Target, a tail fiber assembly-like protein from Enterobacterales (possibly a single domain of it): MKDEAAETAARLREAEGTKSRLLQMASGKIAPLQDAVDLGLATDEEKSQLAEWKKYRVLVNRVDTSTAPKIDWPKKPEQPRTL

Starting binder, a nanobody (VHH): QVQLVESGGGLVQPGGSLRLSCVASGFTFSTDVEYDMGWFRQAPGKEREGLSRIDPISPSDTSYSDSVKGRFTISRDNAKNTVYLQMNSLKPEDTAVYYCARLPWFATKPSSDFYWGQGTQVTVSS

The target site combines helical residues (E14, T18, R21, L22, M25 and W53) with a loop running from W73 to L83, which carries the positive charges of K75, K76 and R81. The nanobody meets it mainly through its variable loops, CDR1, CDR2 and CDR3. Numbering is sequential along each chain, with no antibody scheme.

Every structure and binding verdict here comes from computation, not experiment. Each step mutates the current lead, meaning the best design so far.

Step 1. What do V33Y, P59Y and F106V do to the starting design? V33, in CDR1, rests against target R21 and L22 and has a backbone hydrogen bond to K76. P59, in CDR2, has no steady contact, and F106, in CDR3, grazes target P80.

Prediction: Computed binding goes down, so the starting design stays. The variant cannot be placed reliably on the target. Tyrosine may be too bulky for the valine's spot, though the other mutations could contribute.

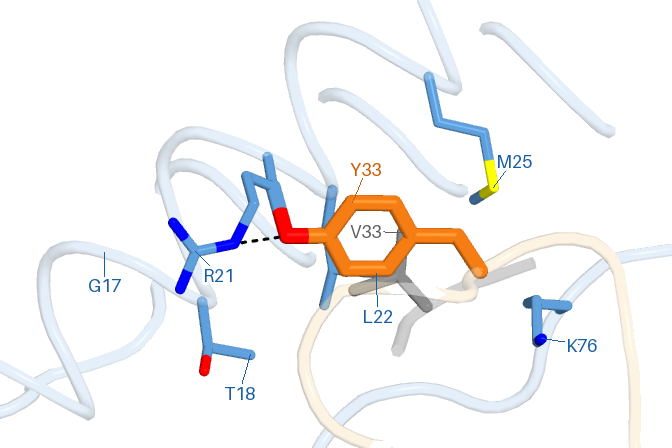
V33Y is shown with target T18, R21, L22, M25 and K76, with the old side chain gray, the new one orange and target residues blue. Here and below, any dashes link polar atoms that lie close in one sampled model; a bond that most other predictions lack is treated as absent in the text.

Step 2. How does CDR1 respond to S30R, V33E and E34F? S30 hydrogen-bonds to target E14 and, through the backbone, T18. V33 lies against target R21 and L22, and E34 against M25.

Prediction: The modelled interaction gets weaker, and the mutations are dropped. No dependable binding geometry emerges. Putting a charge beside the hydrophobic target L22 is one possible cost, and replacing the serine's hydroxyl is another.

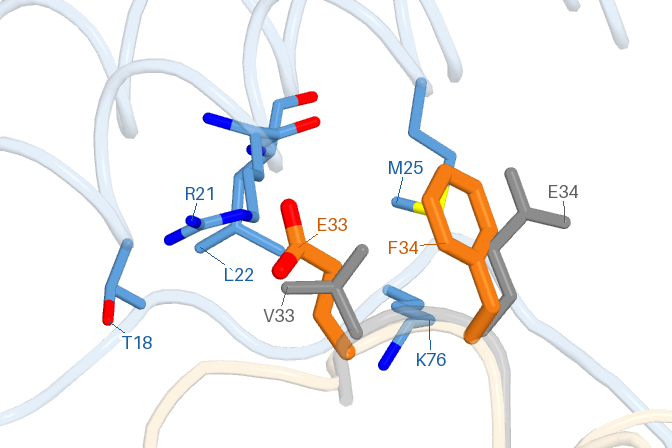
V33E and E34F are overlaid on the earlier design's pose, near target R21, L22 and M25.

Step 3. What follows from I57V, L103Q and T108V? I57, in CDR2, touches target T18 and W73. In CDR3, L103 has no regular partner, while T108 leans on target P80.

Prediction: This variant is predicted to bind better and becomes the current lead. V57 keeps target T18 and W73 and adds L22, Q103 still has no regular partner, and V108 brushes target R81, T82 and L83. Binder T31 gains a backbone hydrogen bond to target R21, while S30 loses its hydrogen bonds. The shorter valine may settle more snugly between target L22 and W73, but its effect is not isolated.

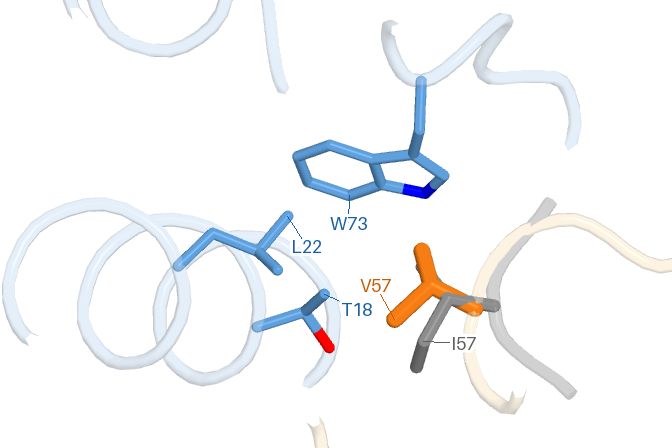
I57V is shown among target T18, L22 and W73.

Step 4. What happens with P56M and F106H? P56, in CDR2, only skims target K76, as F106 does target P80.

Prediction: Computed binding is essentially unchanged, and the current lead stays. M56 makes no lasting contact, while H106 settles against target Q79. Binder S30 recovers its hydrogen bond to target E14, and T31 loses its bond to R21. These gains and losses may cancel.

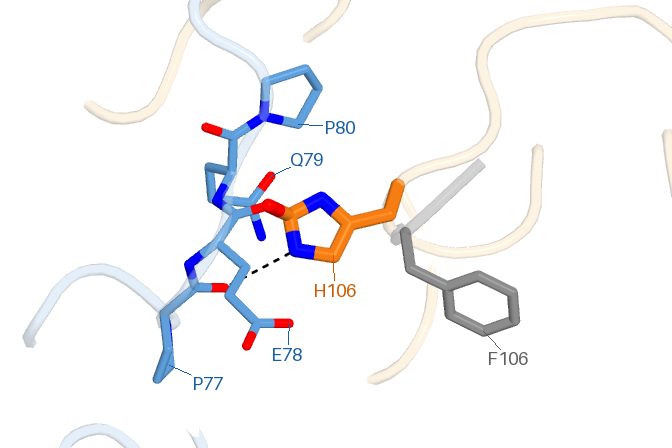
F106H appears beside target P77, E78, Q79 and P80.

Step 5. Where do V33T and S58G take the design? V33 now contacts target R21, L22 and M25, with its backbone bond to K76. S58, in CDR2, lightly touches target W73.

Prediction: Predicted affinity is lower, and neither mutation is kept. The binder's placement becomes uncertain. Threonine is about the size of valine but polar, which may suit this largely nonpolar patch poorly. Glycine could also loosen CDR2.

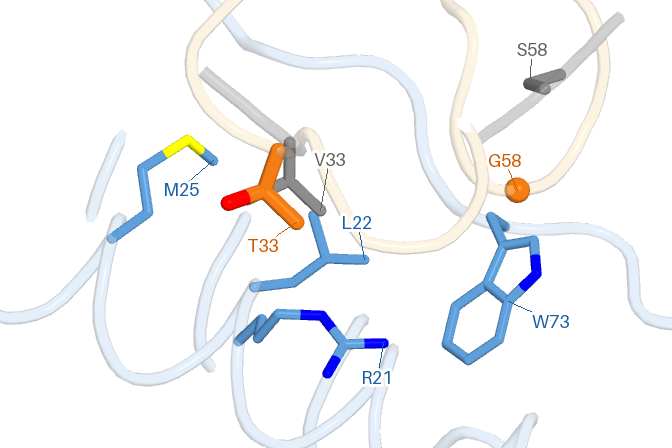
V33T and S58G are overlaid on the earlier design's pose, with target R21, L22, M25 and W73.

Step 6. How about S58T with F106G? Both original residues make only glancing contact, S58 with target W73 and F106 with target P80.

Prediction: The pair is predicted to boost binding, and both mutations enter the current lead. T58 lightly touches target W73, P74 and K75. G106 forms a backbone hydrogen bond to target Q79, and binder D36 also hydrogen-bonds to Q79. Removing the ring may let the CDR3 backbone approach the target loop, although the threonine could share the credit.

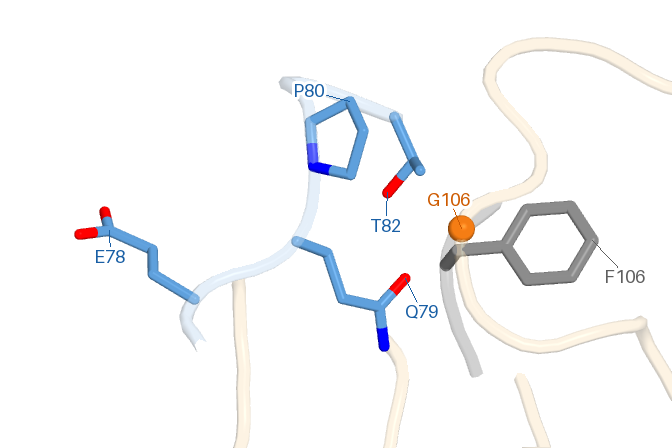
F106G is drawn with target E78, Q79, P80 and T82.

Step 7. What is the effect of T31S and V33N in CDR1? T31 rests on target R21 and makes a backbone hydrogen bond to it. V33 retains its contacts with target R21, L22, M25 and K76.

Prediction: The modelled interaction gets much weaker, so the current lead is retained. There is no trustworthy structure to inspect. Both mutations remove nonpolar surface, which probably matters against target L22, M25 and the hydrocarbon stem of R21.

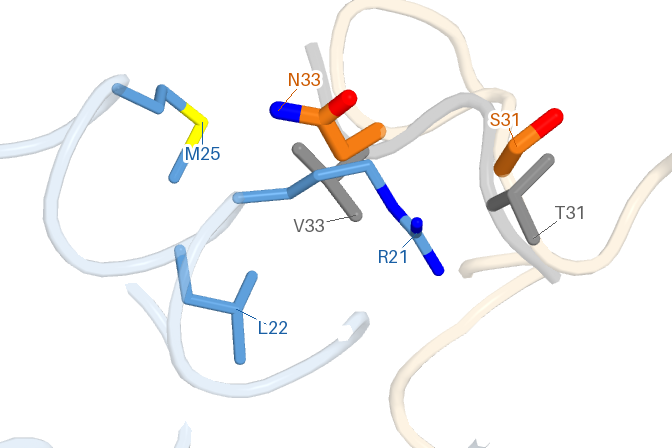
V33N and T31S appear with target R21, L22 and M25.

Step 8. What if V33E is paired with E34I? V33 sits on target R21, L22 and M25, and E34 also touches M25, so a nonpolar and an acidic side chain effectively trade places.

Prediction: Computed binding goes down sharply, and the swap is discarded. No convincing arrangement of the complex is found. Since net charge is unchanged, the position of each side chain seems to matter, and the nearby target R21 does not appear to make an acid welcome at 33.

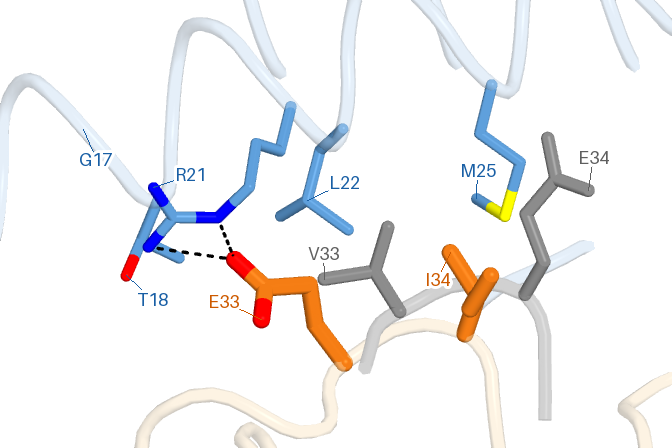
V33E and E34I are shown near target T18, R21, L22 and M25.

Step 9. How do W105L and V108S play out in CDR3? W105 lies against target W53, K76, P77 and Q79, while V108 grazes target P80, R81 and T82.

Prediction: The variant is predicted to bind worse and is set aside. L105 retains only target K76. S108 gains a hydrogen bond to the backbone of target T82, but binder D36 and G106 lose theirs to Q79. Leucine probably cannot span the surface covered by the broad tryptophan ring.

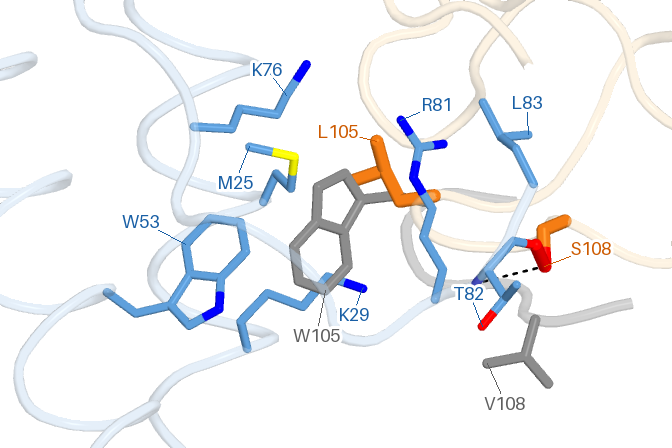
W105L and V108S are drawn with target residues including W53, K76, R81 and T82.

Step 10. What comes of D55Q and T58W in CDR2? D55 forms a salt bridge with target K76, and T58 skims target W73, P74 and K75.

Prediction: Predicted affinity is far lower, leaving the current lead in place. The new contacts cannot be assigned with confidence. Glutamine lacks the charge needed for a salt bridge, and tryptophan may crowd the target loop. Either could account for the drop.

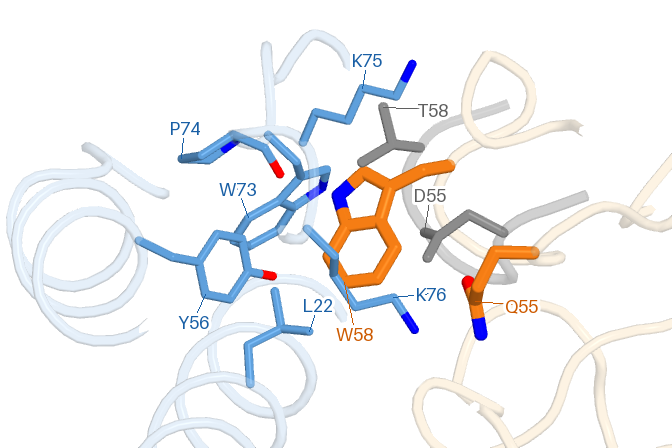
T58W and D55Q appear alongside target W73, P74, K75 and K76.

Step 11. How does the design respond to E34R and D61N? E34 contacts target M25, and D61, in CDR2, lies against target K75.

Prediction: Together they are predicted to diminish binding greatly, and neither is carried forward. R34 and N61 only brush those same partners. Binder V57 loses target L22 and G106 loses its bond to Q79, although W105 gains contact with target P80 and a hydrogen bond to the P77 backbone. A more positive binder plausibly suits this lysine- and arginine-rich site poorly.

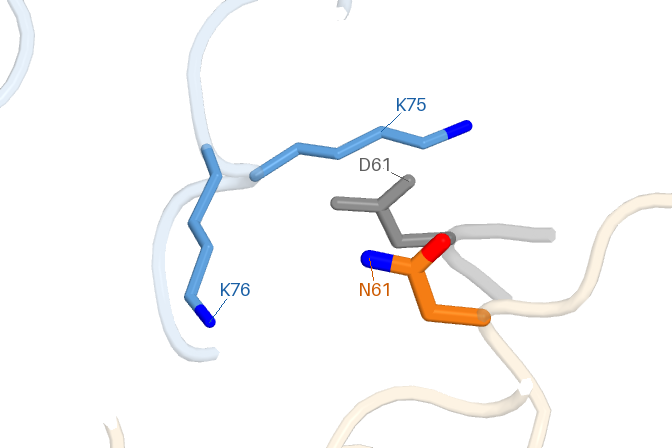
D61N is shown next to target K75 and K76.

Step 12. What do D36E and S111G bring? D36, in CDR1, hydrogen-bonds to target Q79. S111, in CDR3, has no consistent contact with the target.

Prediction: The modelled interaction gets stronger, making this the current lead. E36 forms a salt bridge with target R81, while G111 still has no consistent contact. Binder R53 now rests against R81, and S30 regains its hydrogen bonds to target E14 and T18. The backbone bonds from V33 to target K76 and from G106 to Q79 are lost. Glutamate's longer reach is a likely source of the gain, though it is not tested alone.

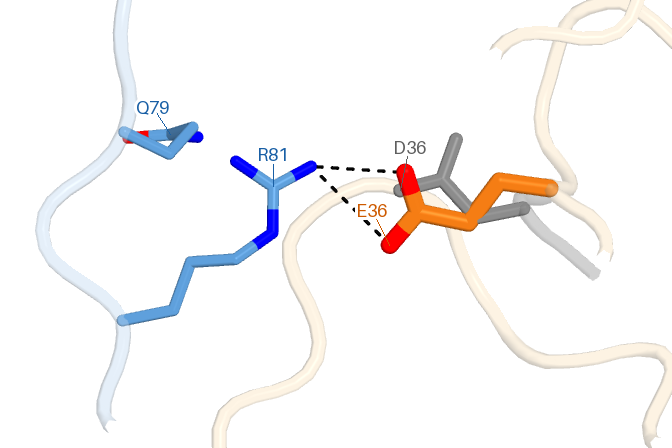
D36E is drawn with target Q79 and R81.

Step 13. What happens when CDR2 takes V57I, T58Y and D61K? V57 touches target L22 and W73. T58 now hydrogen-bonds to the backbone of target W73 and P74, and both T58 and D61 lie against target K75.

Prediction: Computed binding falls steeply, and the current lead holds. The variant has no well-defined position on the target. Tyrosine probably cannot reproduce threonine's close hydrogen bonds, and lysine may repel target K75. Isoleucine is accommodated at 57 in the starting design, so it seems a less likely cause.

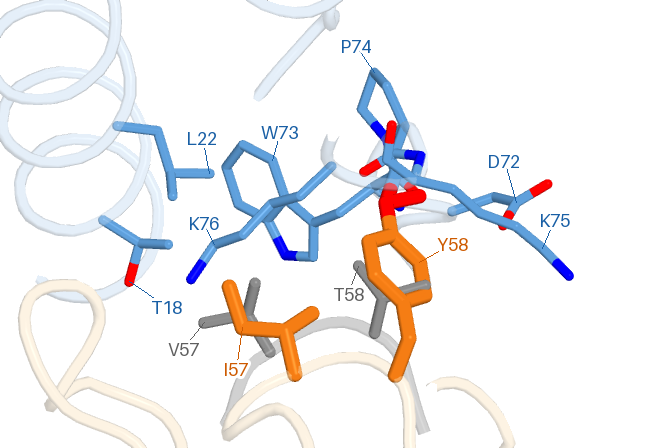
T58Y and V57I appear with target L22, W73, P74 and K75.

Step 14. How do D55N and A107V fare? D55 pairs with the charge of target K76, while A107, in CDR3, just reaches target R81.

Prediction: This design is predicted to bind much worse and is not kept. Its binding geometry is unresolved. Asparagine preserves aspartate's approximate shape without its charge, which again points to the salt bridge, though added bulk at 107 cannot be ruled out.

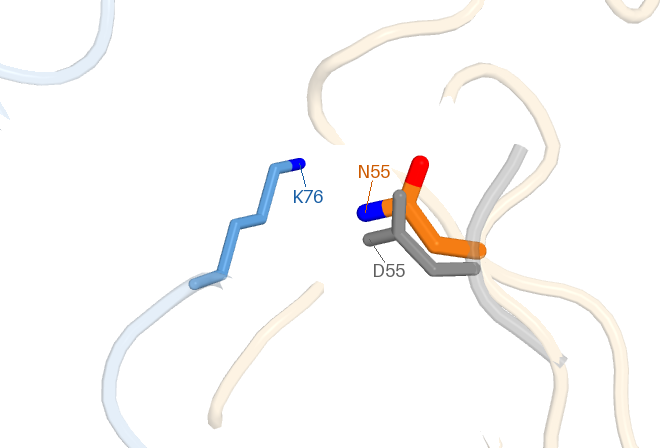
D55N is shown with target K76.

Step 15. What results from V57W and V108L? V57 sits against target L22 and W73, and V108 now has a backbone hydrogen bond to target T82.

Prediction: Predicted affinity is much lower, so both valines remain. No reliable placement is found. Both replacements are larger, and tryptophan in particular may overfill the space between the target's helix and loop.

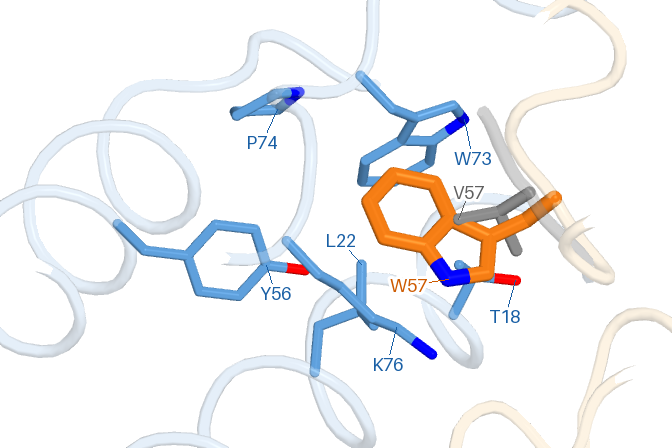
V57W is drawn among target T18, L22, Y56 and W73.

Step 16. What do V33D, E36Q and W105E do together? V33 contacts target R21 and L22, E36 has its salt bridge with R81, and W105 spans target M25, W53, K76 and Q79.

Prediction: The modelled interaction gets far weaker, and the mutations are dropped. The complex is too uncertain for contacts to be read. Losing hydrophobic side chains and the charge at 36 probably outweighs any attraction between the new acids and this basic site.

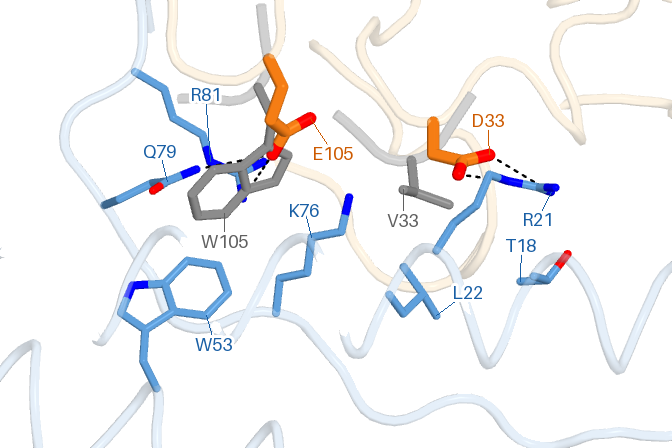
W105E and V33D appear with target R21, L22, W53, K76 and Q79.

The best design overall comes from step 12: QVQLVESGGGLVQPGGSLRLSCVASGFTFSTDVEYEMGWFRQAPGKEREGLSRIDPVTPSDTSYSDSVKGRFTISRDNAKNTVYLQMNSLKPEDTAVYYCARQPWGAVKPGSDFYWGQGTQVTVSS

It carries D36E, I57V, S58T, L103Q, F106G, T108V and S111G. It is predicted to bind far better than the starting design, with moderate confidence in the modelled interface.

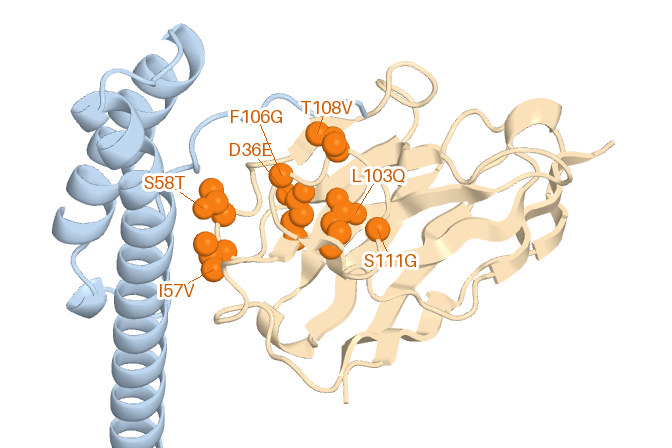
The whole final complex is shown with the target pale blue, the binder pale orange and side chains that differ from the start as orange spheres.

What does this target want from a binder? Mutations always come in groups here, so preferences at single positions are inferences. The predictions favor well-fitted hydrophobic side chains: valine at binder position 33 against target R21 and L22, valine at 57 against L22 and W73, and tryptophan at 105 across M25, W53, K76 and Q79.

Around these, they favor acids facing the target's basic loop, with binder D55 at K76, E36 at R81 and D61 beside K75, while binder E34 stays against M25. Small hydroxyl side chains supply hydrogen bonds, from S30 to target E14 and from T58 to the target backbone at W73 and P74. Glycine at 106 and valine at 108 accompany predicted gains, with less evidence for their own roles.

The predictions argue against polar, charged or bulky replacements at 33, large rings at 57 or 58, and a smaller side chain at 105. They also disfavor neutralizing or reversing the binder's interface acids. Negative charge appears to help where it reaches a target lysine or arginine without displacing a hydrophobic contact.